User: The target is the Peptidase S9 prolyl oligopeptidase catalytic domain-containing protein from Mucoraceae, and the binder is a nanobody.

Target sequence: MIPRNILKTANSKLTFAYRAPPTATAAVTVCFIPGFRSDFTASNKADYIFEFAVEHQLGFLSWNHSRHGSVVDWYRDGLELIEKHPVDYIVGASMGLWIALLISRAVPVKGIVGIGGGVDFTERWLREQVPSECLSDRENVWRKPSAYDGSGYYDIRIDFLLNSRPALLLTKPQAVFKCPQVQLIHGANDYDAPIDTARQLYKYLLKHRVGKVSLIEVVDGDHRLSRSQDLALVGQTLQNIIAF

Starting nanobody, the first current lead: DVQLVESGGGLVQAGGSLRVSCAASGRISLAAAMGWFRQAPGKEREFVAAITSYRSRTYYADSVKGRFTISRDSAKNTVYLQMNSLKPEDTAVYYCAAADNSDKELITNPSYMDYWGQGTQVTVSS

The two are predicted to dock like this:
Amino acid sequence: MIPRNILKTANSKLTFAYRAPPTATAAVTVCFIPGFRSDFTASNKADYIFEFAVEHQLGFLSWNHSRHGSVVDWYRDGLELIEKHPVDYIVGASMGLWIALLISRAVPVKGIVGIGGGVDFTERWLREQVPSECLSDRENVWRKPSAYDGSGYYDIRIDFLLNSRPALLLTKPQAVFKCPQVQLIHGANDYDAPIDTARQLYKYLLKHRVGKVSLIEVVDGDHRLSRSQDLALVGQTLQNIIAF
Amino acid sequence: DVQLVESGGGLVQAGGSLRVSCAASGRISLAAAMGWFRQAPGKEREFVAAITSYRSRTYYADSVKGRFTISRDSAKNTVYLQMNSLKPEDTAVYYCAAADNSDKELITNPSYMDYWGQGTQVTVSS
């Protein structure tokens, strides 16, 4: 069970969990960053990463994104939390990968693992899915169909999409990621973040000389990658990159 | 958008001190580093000092090391440059700048800063 705490940031109150590394010698902390409208306290991936950390005598950090914000706000909240609880490795699920990569431009980390990662999707939604009539007023709400929400829809404000534009990653031609390795794990049957977007990100990271970049395409994998074999792959990937 | 507003410039005698400040407006800021550059008439804009958001790492141009101190107030989203032992060659327009990256080689090069203020004049008389 992941312990829960509250941190008040400049813009919000964050639910977070922190476990100090149990040994002082060569202490290592693994961070899990959840996806868009996700809750780490009800996540099989977060539970798996927490139990991985316990098993390997590592520290653990995770938090929920604030309810009302843009990707910029969520990045800044993450920075405030990591300043208080430094991390060495980050596992990012979906949007959590986007946040992890933004963080690595500011904070040196030793490795990042992406699970069904999605970057820049707010701009793709604006260009490809939002009806043009919604764009007339930034206060408008786009009702995006969703298989994951009980109502069948996510209500997404246009100003959220617009306010997230400063966080767009792939449009930065001159970026340094202070991370020597990024390991991307992505399902070929991911219809929320299509596999082509993972291949695009992979090429971008290679261009910006993140030391080692890999992409593992899981042939029958979906967006969530939460099957036992998917989680085992994540665990093996972490075990391979962490310098114990 | 991030807006950077400088204040505190002015006229001072050689050997004197000034403090300039730079406030980043808005709650939505990706700035991983903030810093100061300066431009004297007829010269290229040059690096003065920078400070990172994570762990407040500081960097200084050799010409100001020991005389200038950069600091920040994260609660106010403000960066300060305390300038002591001022010399006439310190006369310049001082520009606040911010970058979405904290890499030293990026934040000490004016070509790689992501945001700029309008500048504040510092004049050091002999």

Every structure and every binding outcome discussed here is computed by a prediction model; none has been measured in the lab. Residues are numbered sequentially along each chain. The first candidate carries Asp114Arg, in CDR3. How does it compare with the current lead?

Advisor: Computed binding goes down sharply, so the starting design remains the current lead. There, the binder's Asp114 forms a salt bridge with the target's Lys172. Arginine reverses the charge, and the model can no longer settle on a placement for the nanobody. A likely reason is repulsion: two positive side chains would now face each other where opposite charges used to pair.

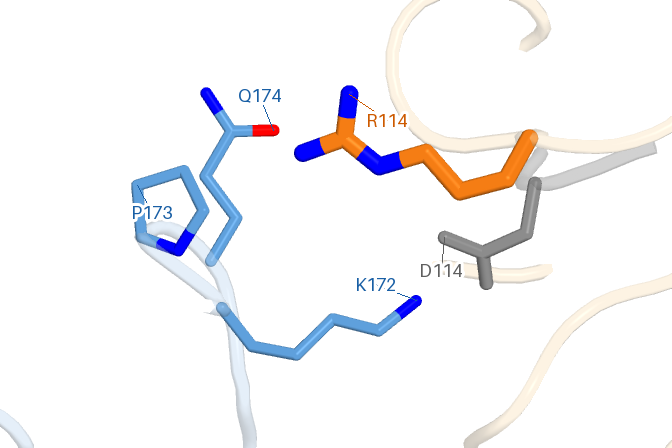
Asp114Arg near the target's Lys172, Pro173 and Gln174, with the variant laid onto the earlier design's pose; the old side chain is gray, the new one orange and the target blue. Only one of the repeated predictions is pictured each time, with dashes for its possible hydrogen bonds; the description keeps to bonds found in a majority of the models.

User: Next is Asn101Gly, also in CDR3. What happens when that side chain is removed?

Advisor: It is predicted to be strongly deleterious, and the current lead stays as it was. The side chain of Asn101 hydrogen-bonds to the backbone of the target's Val176 and also packs against that residue. Glycine has no side chain to do either job, and the predicted complex loses its certainty. The missing polar group is probably a good part of the problem, though glycine also makes a loop more flexible.

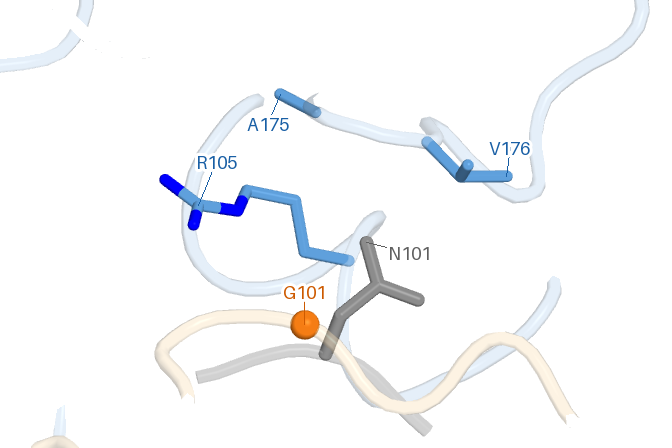
Asn101Gly beside the target's Arg105, Ala175 and Val176.

User: Further along CDR3, Leu106Arg puts a charged side chain in place of a greasy one. How does that candidate do?

Advisor: Far worse than the current lead by prediction, so it isn't carried forward. Leu106 rests against the target's Val176, one hydrophobic side chain against another. With arginine there, the model finds no placement it trusts. The inference is simple: a long, charged group is a poor partner for valine.

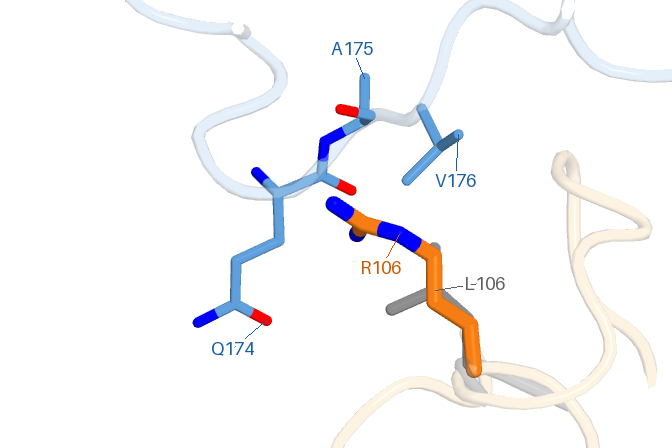
Leu106Arg near the target's Gln174, Ala175 and Val176, with the variant laid onto the earlier design's pose.

User: Asp103Glu keeps the negative charge and adds only one carbon's length. Is that tolerated?

Advisor: No, computed binding drops by a large margin, and the lead doesn't change. Asp103 packs against the target's Val176, the same residue that Asn101 and Leu106 touch. Once glutamate replaces it, the binding mode becomes uncertain. Since the charge is the same, the extra length is the likelier culprit, perhaps because this stretch of CDR3 lies close to the target.

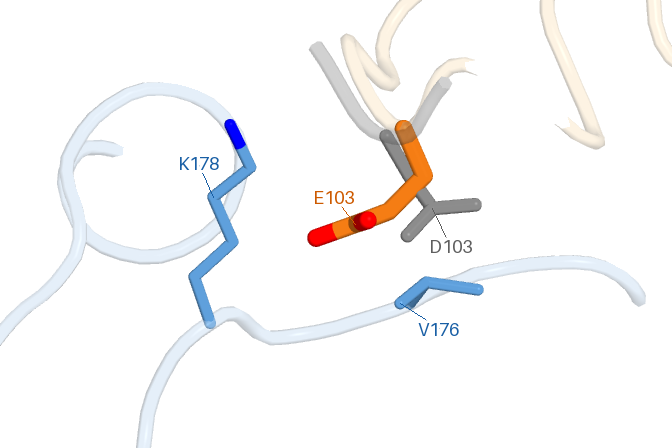
Asp103Glu near the target's Val176 and Lys178.

User: Now two mutations together: Ser29Phe in CDR1 + Asn101Asp in CDR3. What is the outcome?

Advisor: The pair is predicted to be strongly deleterious, and neither mutation is kept. In the current lead, Ser29 makes a hydrogen bond through its backbone to the target's Arg76, while Asn101 holds the backbone of Val176. Neither contact can be read with confidence in the double mutant. Phenylalanine is much bulkier than serine and might disturb the CDR1 approach, but this candidate alone can't show which mutation does the damage.

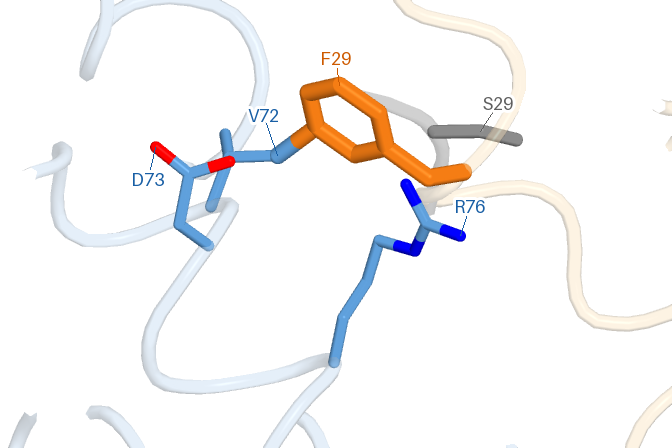
Ser29Phe, from the candidate that also carries Asn101Asp, near the target's Val72, Asp73 and Arg76.

User: Ala32Ser is a small mutation in CDR1. Does it matter?

Advisor: It does: computed binding goes down, though not as steeply as for the candidates before it. The current lead is unchanged. Ala32 packs on the target's Ala106, a contact between two small nonpolar side chains. Serine adds a hydroxyl group, and the model becomes unsure of the pose. Placing a polar group against alanine may be enough to weaken the fit.

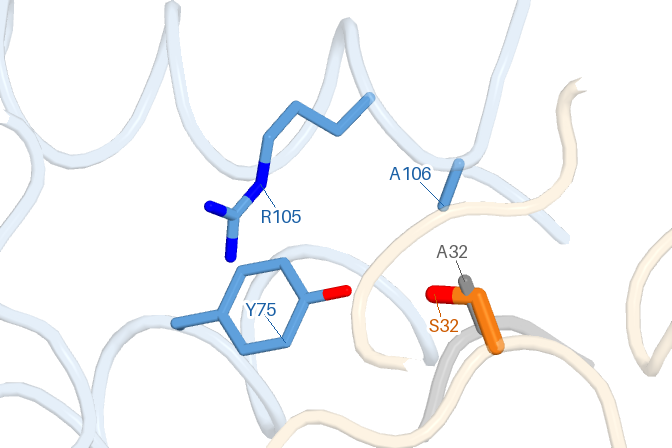
Ala32Ser near the target's Tyr75, Arg105 and Ala106.

User: Arg55Tyr, in CDR2, swaps a positive charge for an aromatic ring. How does it fare?

Advisor: Computed binding falls a long way, so arginine stays. That is notable because Arg55 has only light contact with the target's Glu83 and Pro86 in the current lead. With tyrosine, no reliable placement emerges. One plausible reason is that the positive charge suits the negatively charged Glu83 nearby, and tyrosine can't supply it.

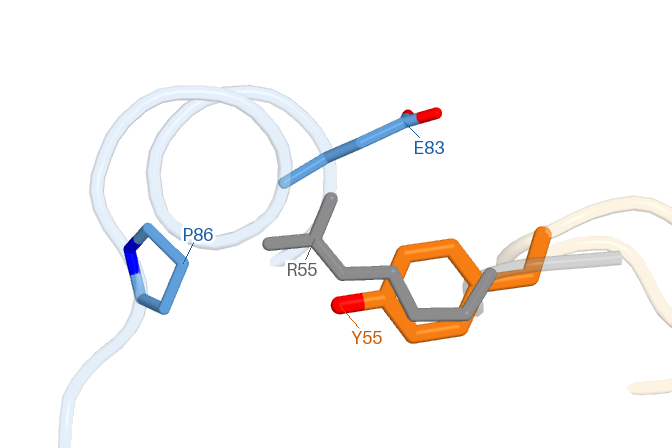
Arg55Tyr near the target's Glu83 and Pro86.

User: Two positions earlier in CDR2 is Ser53Leu. What does the prediction say?

Advisor: This one is predicted to be beneficial, and the candidate becomes the current lead. The contacts don't explain why. Serine only grazes the target's Glu83, and leucine does no more than that. Any advantage may come from something less direct than a new contact at position 53.

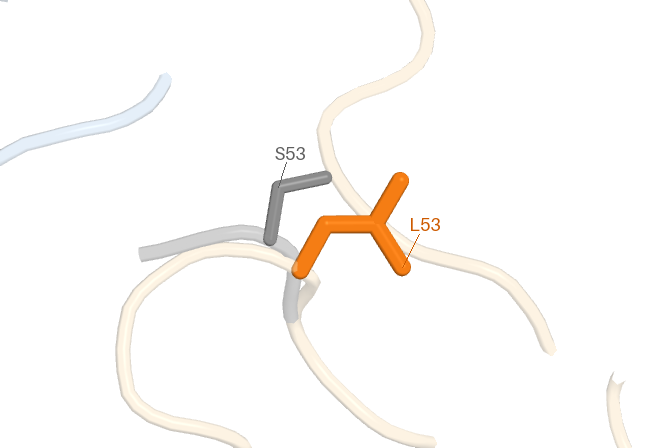
Ser53Leu in CDR2, with no target residue close enough to be drawn.

User: With Ser53Leu in the current lead, Asp103Glu comes up again. Does the new background change the answer?

Advisor: It doesn't. The mutation is again predicted to be strongly deleterious, and Asp103 is retained. Aspartate still packs on the target's Val176 in this lead, and glutamate again leaves the model without a dependable pose. Two backgrounds now point the same way, which supports the idea that length, rather than charge, is the difficulty here.

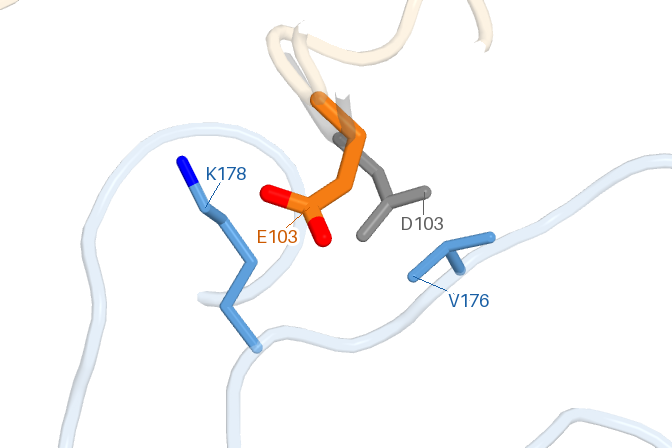
Asp103Glu in the Ser53Leu background, near the target's Val176 and Lys178.

User: What about Arg27Thr, at the start of CDR1?

Advisor: Computed binding goes down, and Arg27 stays in the lead. Its contact is modest, a light touch on the target's Asn163. Threonine makes no steady contact with the target at all. The shorter side chain probably just can't reach, so a small polar interaction at the edge of the interface is lost.

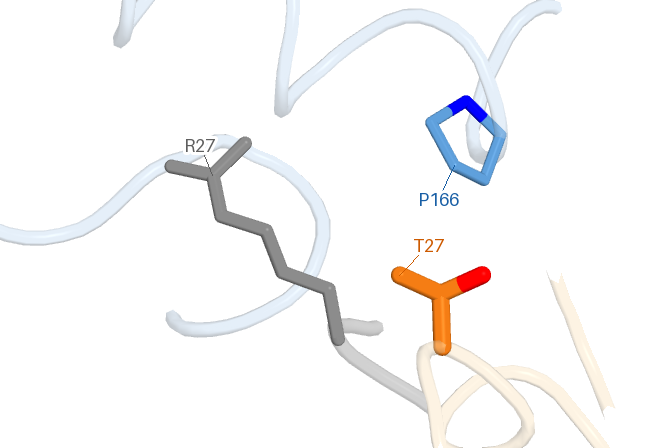
Arg27Thr near the target's Pro166, with the old binder laid onto the new pose.

User: Next is a CDR3 pair, Asn101Asp + Lys104Val. Where does it land?

Advisor: It is predicted to be neutral, about level with the current lead, which therefore stays as it is. Asp101 keeps the side-chain hydrogen bond to the backbone of the target's Val176 and adds a salt bridge with Arg105. Position 104 has no steady contact before or after. Leu30 also gains a backbone hydrogen bond to the target's Tyr75. These extra contacts bring no computed gain, and the reason isn't visible. Still, aspartate seems able to do asparagine's job here, which glycine could not.

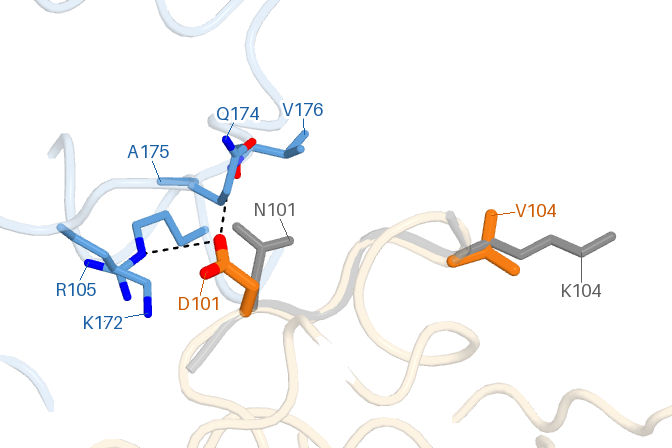
Asn101Asp + Lys104Val near the target's Arg105, Lys172, Gln174, Ala175 and Val176.

User: Glu105Arg reverses a charge in the same loop. What is its effect?

Advisor: Computed binding goes down, and the mutation is dropped. In the current lead, Glu105 forms a salt bridge with the target's Arg209. The replacement arginine makes only slight contact with Val176, and the binder's Ile28 also loses its packing on the target's Val72. Like charges offer a reasonable explanation: an arginine can't pair with Arg209 as glutamate does.

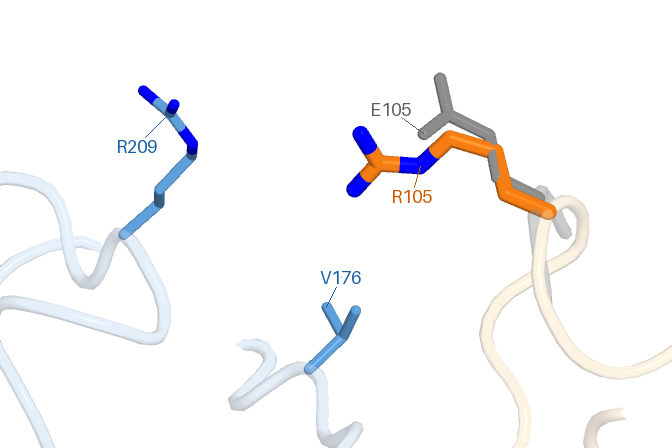
Glu105Arg near the target's Val176 and Arg209.

User: Arg27Tyr + Tyr112Phe joins a CDR1 mutation to one in CDR3. How does the pair compare?

Advisor: Much worse by prediction, so the lead keeps both original residues. Arg27 lightly touches the target's Asn163, and Tyr112 packs on Gln174. In the double mutant, neither contact can be placed with confidence. Losing arginine's charge and reach may contribute, since threonine at position 27 also lowers computed binding. The share due to Tyr112Phe can't be separated out.

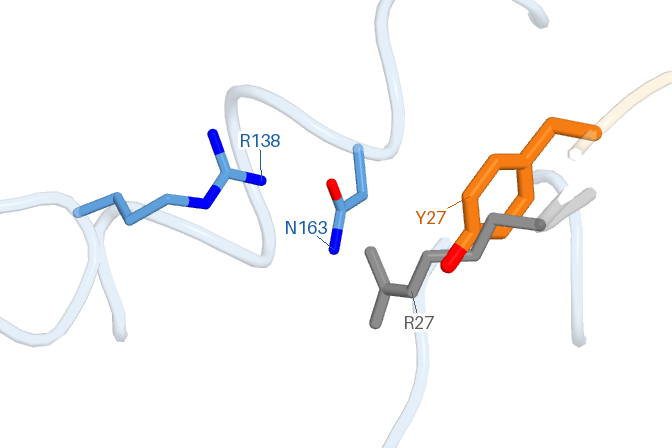
Arg27Tyr, from the candidate that also carries Tyr112Phe, near the target's Arg138 and Asn163, with the variant laid onto the earlier design's pose.

User: Another pair: Ile28Asp in CDR1 + Ala99Leu in CDR3. What is predicted?

Advisor: Computed binding goes up, and the pair enters the current lead. On its face, Ile28Asp costs something: isoleucine packs on the target's Val72, while Asp28 only skims Val72, Asn163 and Pro166. Leu99 lightly touches Lys172, where Ala99 had no steady contact. The clearer gains lie elsewhere. Asp100 now forms a salt bridge with the target's Arg105, and the backbone of Leu30 hydrogen-bonds to Tyr75. The added charge pairing may help, but the two mutations can't be credited separately.

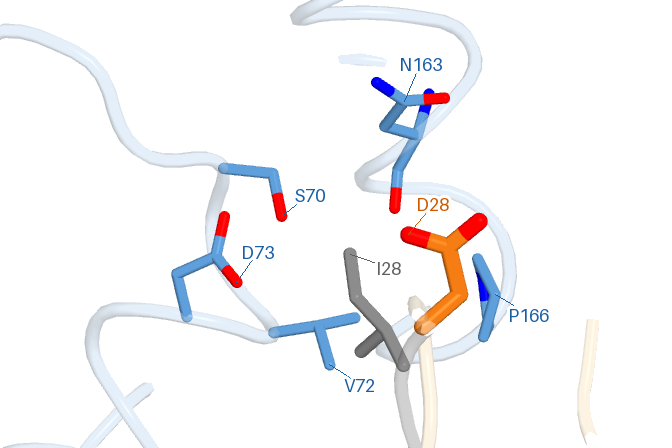
Ile28Asp, from the candidate that also carries Ala99Leu, near the target's Ser70, Val72, Asp73, Asn163 and Pro166.

User: On that lead, consider Asp28Thr + Tyr54Val. Does the combination hold up?

Advisor: It's predicted to be deleterious, and both residues stay as they are in the lead. Thr28 has no steady contact with the target. Tyr54 packs on Ile82, Glu83, Val107 and Pro108; valine keeps Glu83 and Val107 and picks up Leu79, but loses Ile82 and Pro108. Two contacts also vanish elsewhere: Leu30's hydrogen bond to Tyr75 and Glu105's salt bridge with Arg209. Valine's smaller surface could be part of the cause, though the pair leaves that unproven.

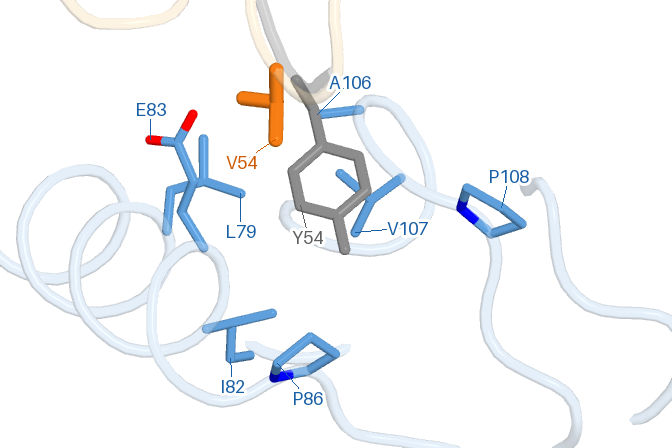
Tyr54Val, from the candidate that also carries Asp28Thr, near the target's Leu79, Ile82, Glu83, Pro86, Ala106, Val107 and Pro108.

User: Asp114Arg returns, this time on the improved lead. Is the result any different?

Advisor: The direction is the same but the drop is less severe: computed binding goes down, and Asp114 is kept. This time the pose can be read. Where aspartate forms a salt bridge with the target's Lys172, arginine sits close to that lysine with the same charge. Leu30's backbone hydrogen bond to Tyr75 disappears too. This fits the repulsion suggested for the first candidate.

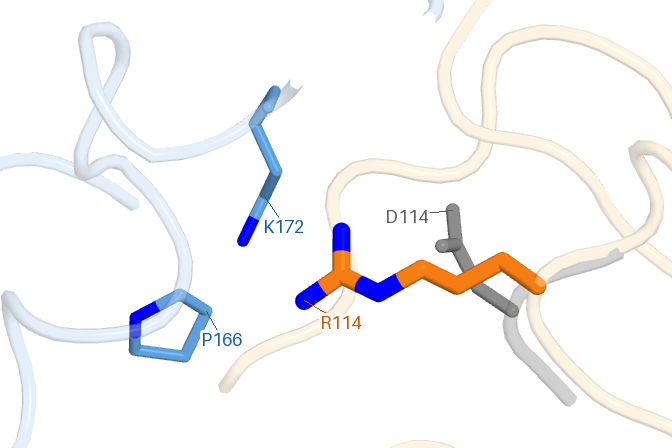
Asp114Arg in the later background, near the target's Pro166 and Lys172.

User: And Ala31Ile, in CDR1?

Advisor: It is predicted to be beneficial and becomes the current lead. Position 31 itself offers no explanation, since alanine lightly touches the target's Tyr75 and isoleucine has no steady contact. The changes appear in CDR2. Tyr54 gives up Glu83, Val107 and Pro108 and packs on Leu79 instead. Arg55 gains a backbone hydrogen bond to Glu83 and a side-chain hydrogen bond to the backbone of Val87. Those new bonds may offset what Tyr54 loses, but how isoleucine brings this about is unclear.

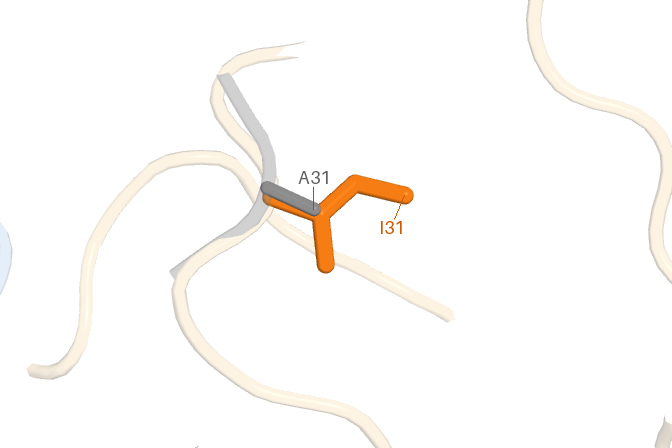
Ala31Ile in CDR1, with no target residue close enough to be drawn.

User: Which design is the overall best, and what does it carry?

Advisor: It is the Ala31Ile candidate, which combines Ile28Asp + Ala31Ile + Ser53Leu + Ala99Leu. Its computed binding is far better than the starting design's, and the model is confident of its interface.

Final sequence: DVQLVESGGGLVQAGGSLRVSCAASGRDSLIAAMGWFRQAPGKEREFVAAITLYRSRTYYADSVKGRFTISRDSAKNTVYLQMNSLKPEDTAVYYCAALDNSDKELITNPSYMDYWGQGTQVTVSS

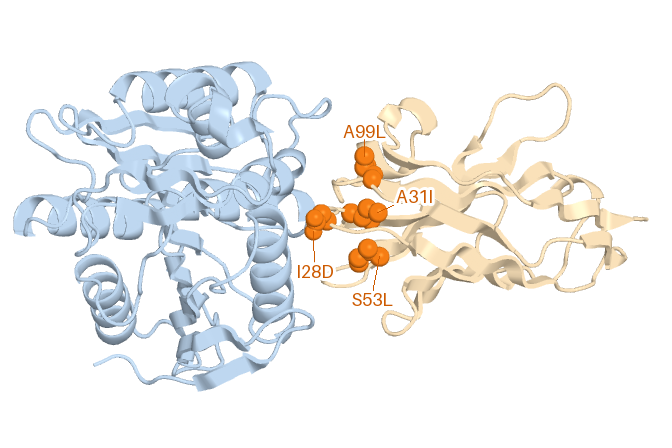
The whole final complex, with the target in pale blue, the binder in pale orange and the side chains that differ from the start as orange spheres.

User: What, then, does this target want from a binder?

Advisor: The predictions favor a CDR3 that matches the target's positive charges and fits closely around Val176. Acidic residues suit positions 100 and 114: in the final design, Asp100 pairs with the target's Arg105 and Lys172, and arginine at 114 lowers computed binding in both backgrounds. Glutamate is also favored over arginine at 105. Position 101 needs a side chain that can hydrogen-bond to the backbone of Val176. Asparagine does this, aspartate seems to as well, and glycine can't. Ser102, never varied, hydrogen-bonds to Arg105, Ala106 and Lys178.

Around Val176, size and polarity both count. Position 103 favors aspartate over the longer glutamate, and 106 favors leucine over arginine. Tyr112 packs on Gln174, but its one replacement came with another mutation, so its needs remain open.

In CDR1, Leu30 offers a hydrophobic surface to Tyr75, Pro166 and Ala167, and position 32 favors alanine over serine against Ala106. Arginine looks preferable to threonine at 27. In CDR2, Arg55 is favored over tyrosine and ends up bonded to Glu83 and Val87. An aromatic residue at 54 looks useful, although valine appeared there only alongside a second change.

What to avoid, then, is positive charge facing Lys172 or Arg209, charge against Val176, and added length at 103. The helpful mutations at 28, 31, 53 and 99 carry a caution: their own contacts are slight or absent, so the predictions support them without showing clearly why they work.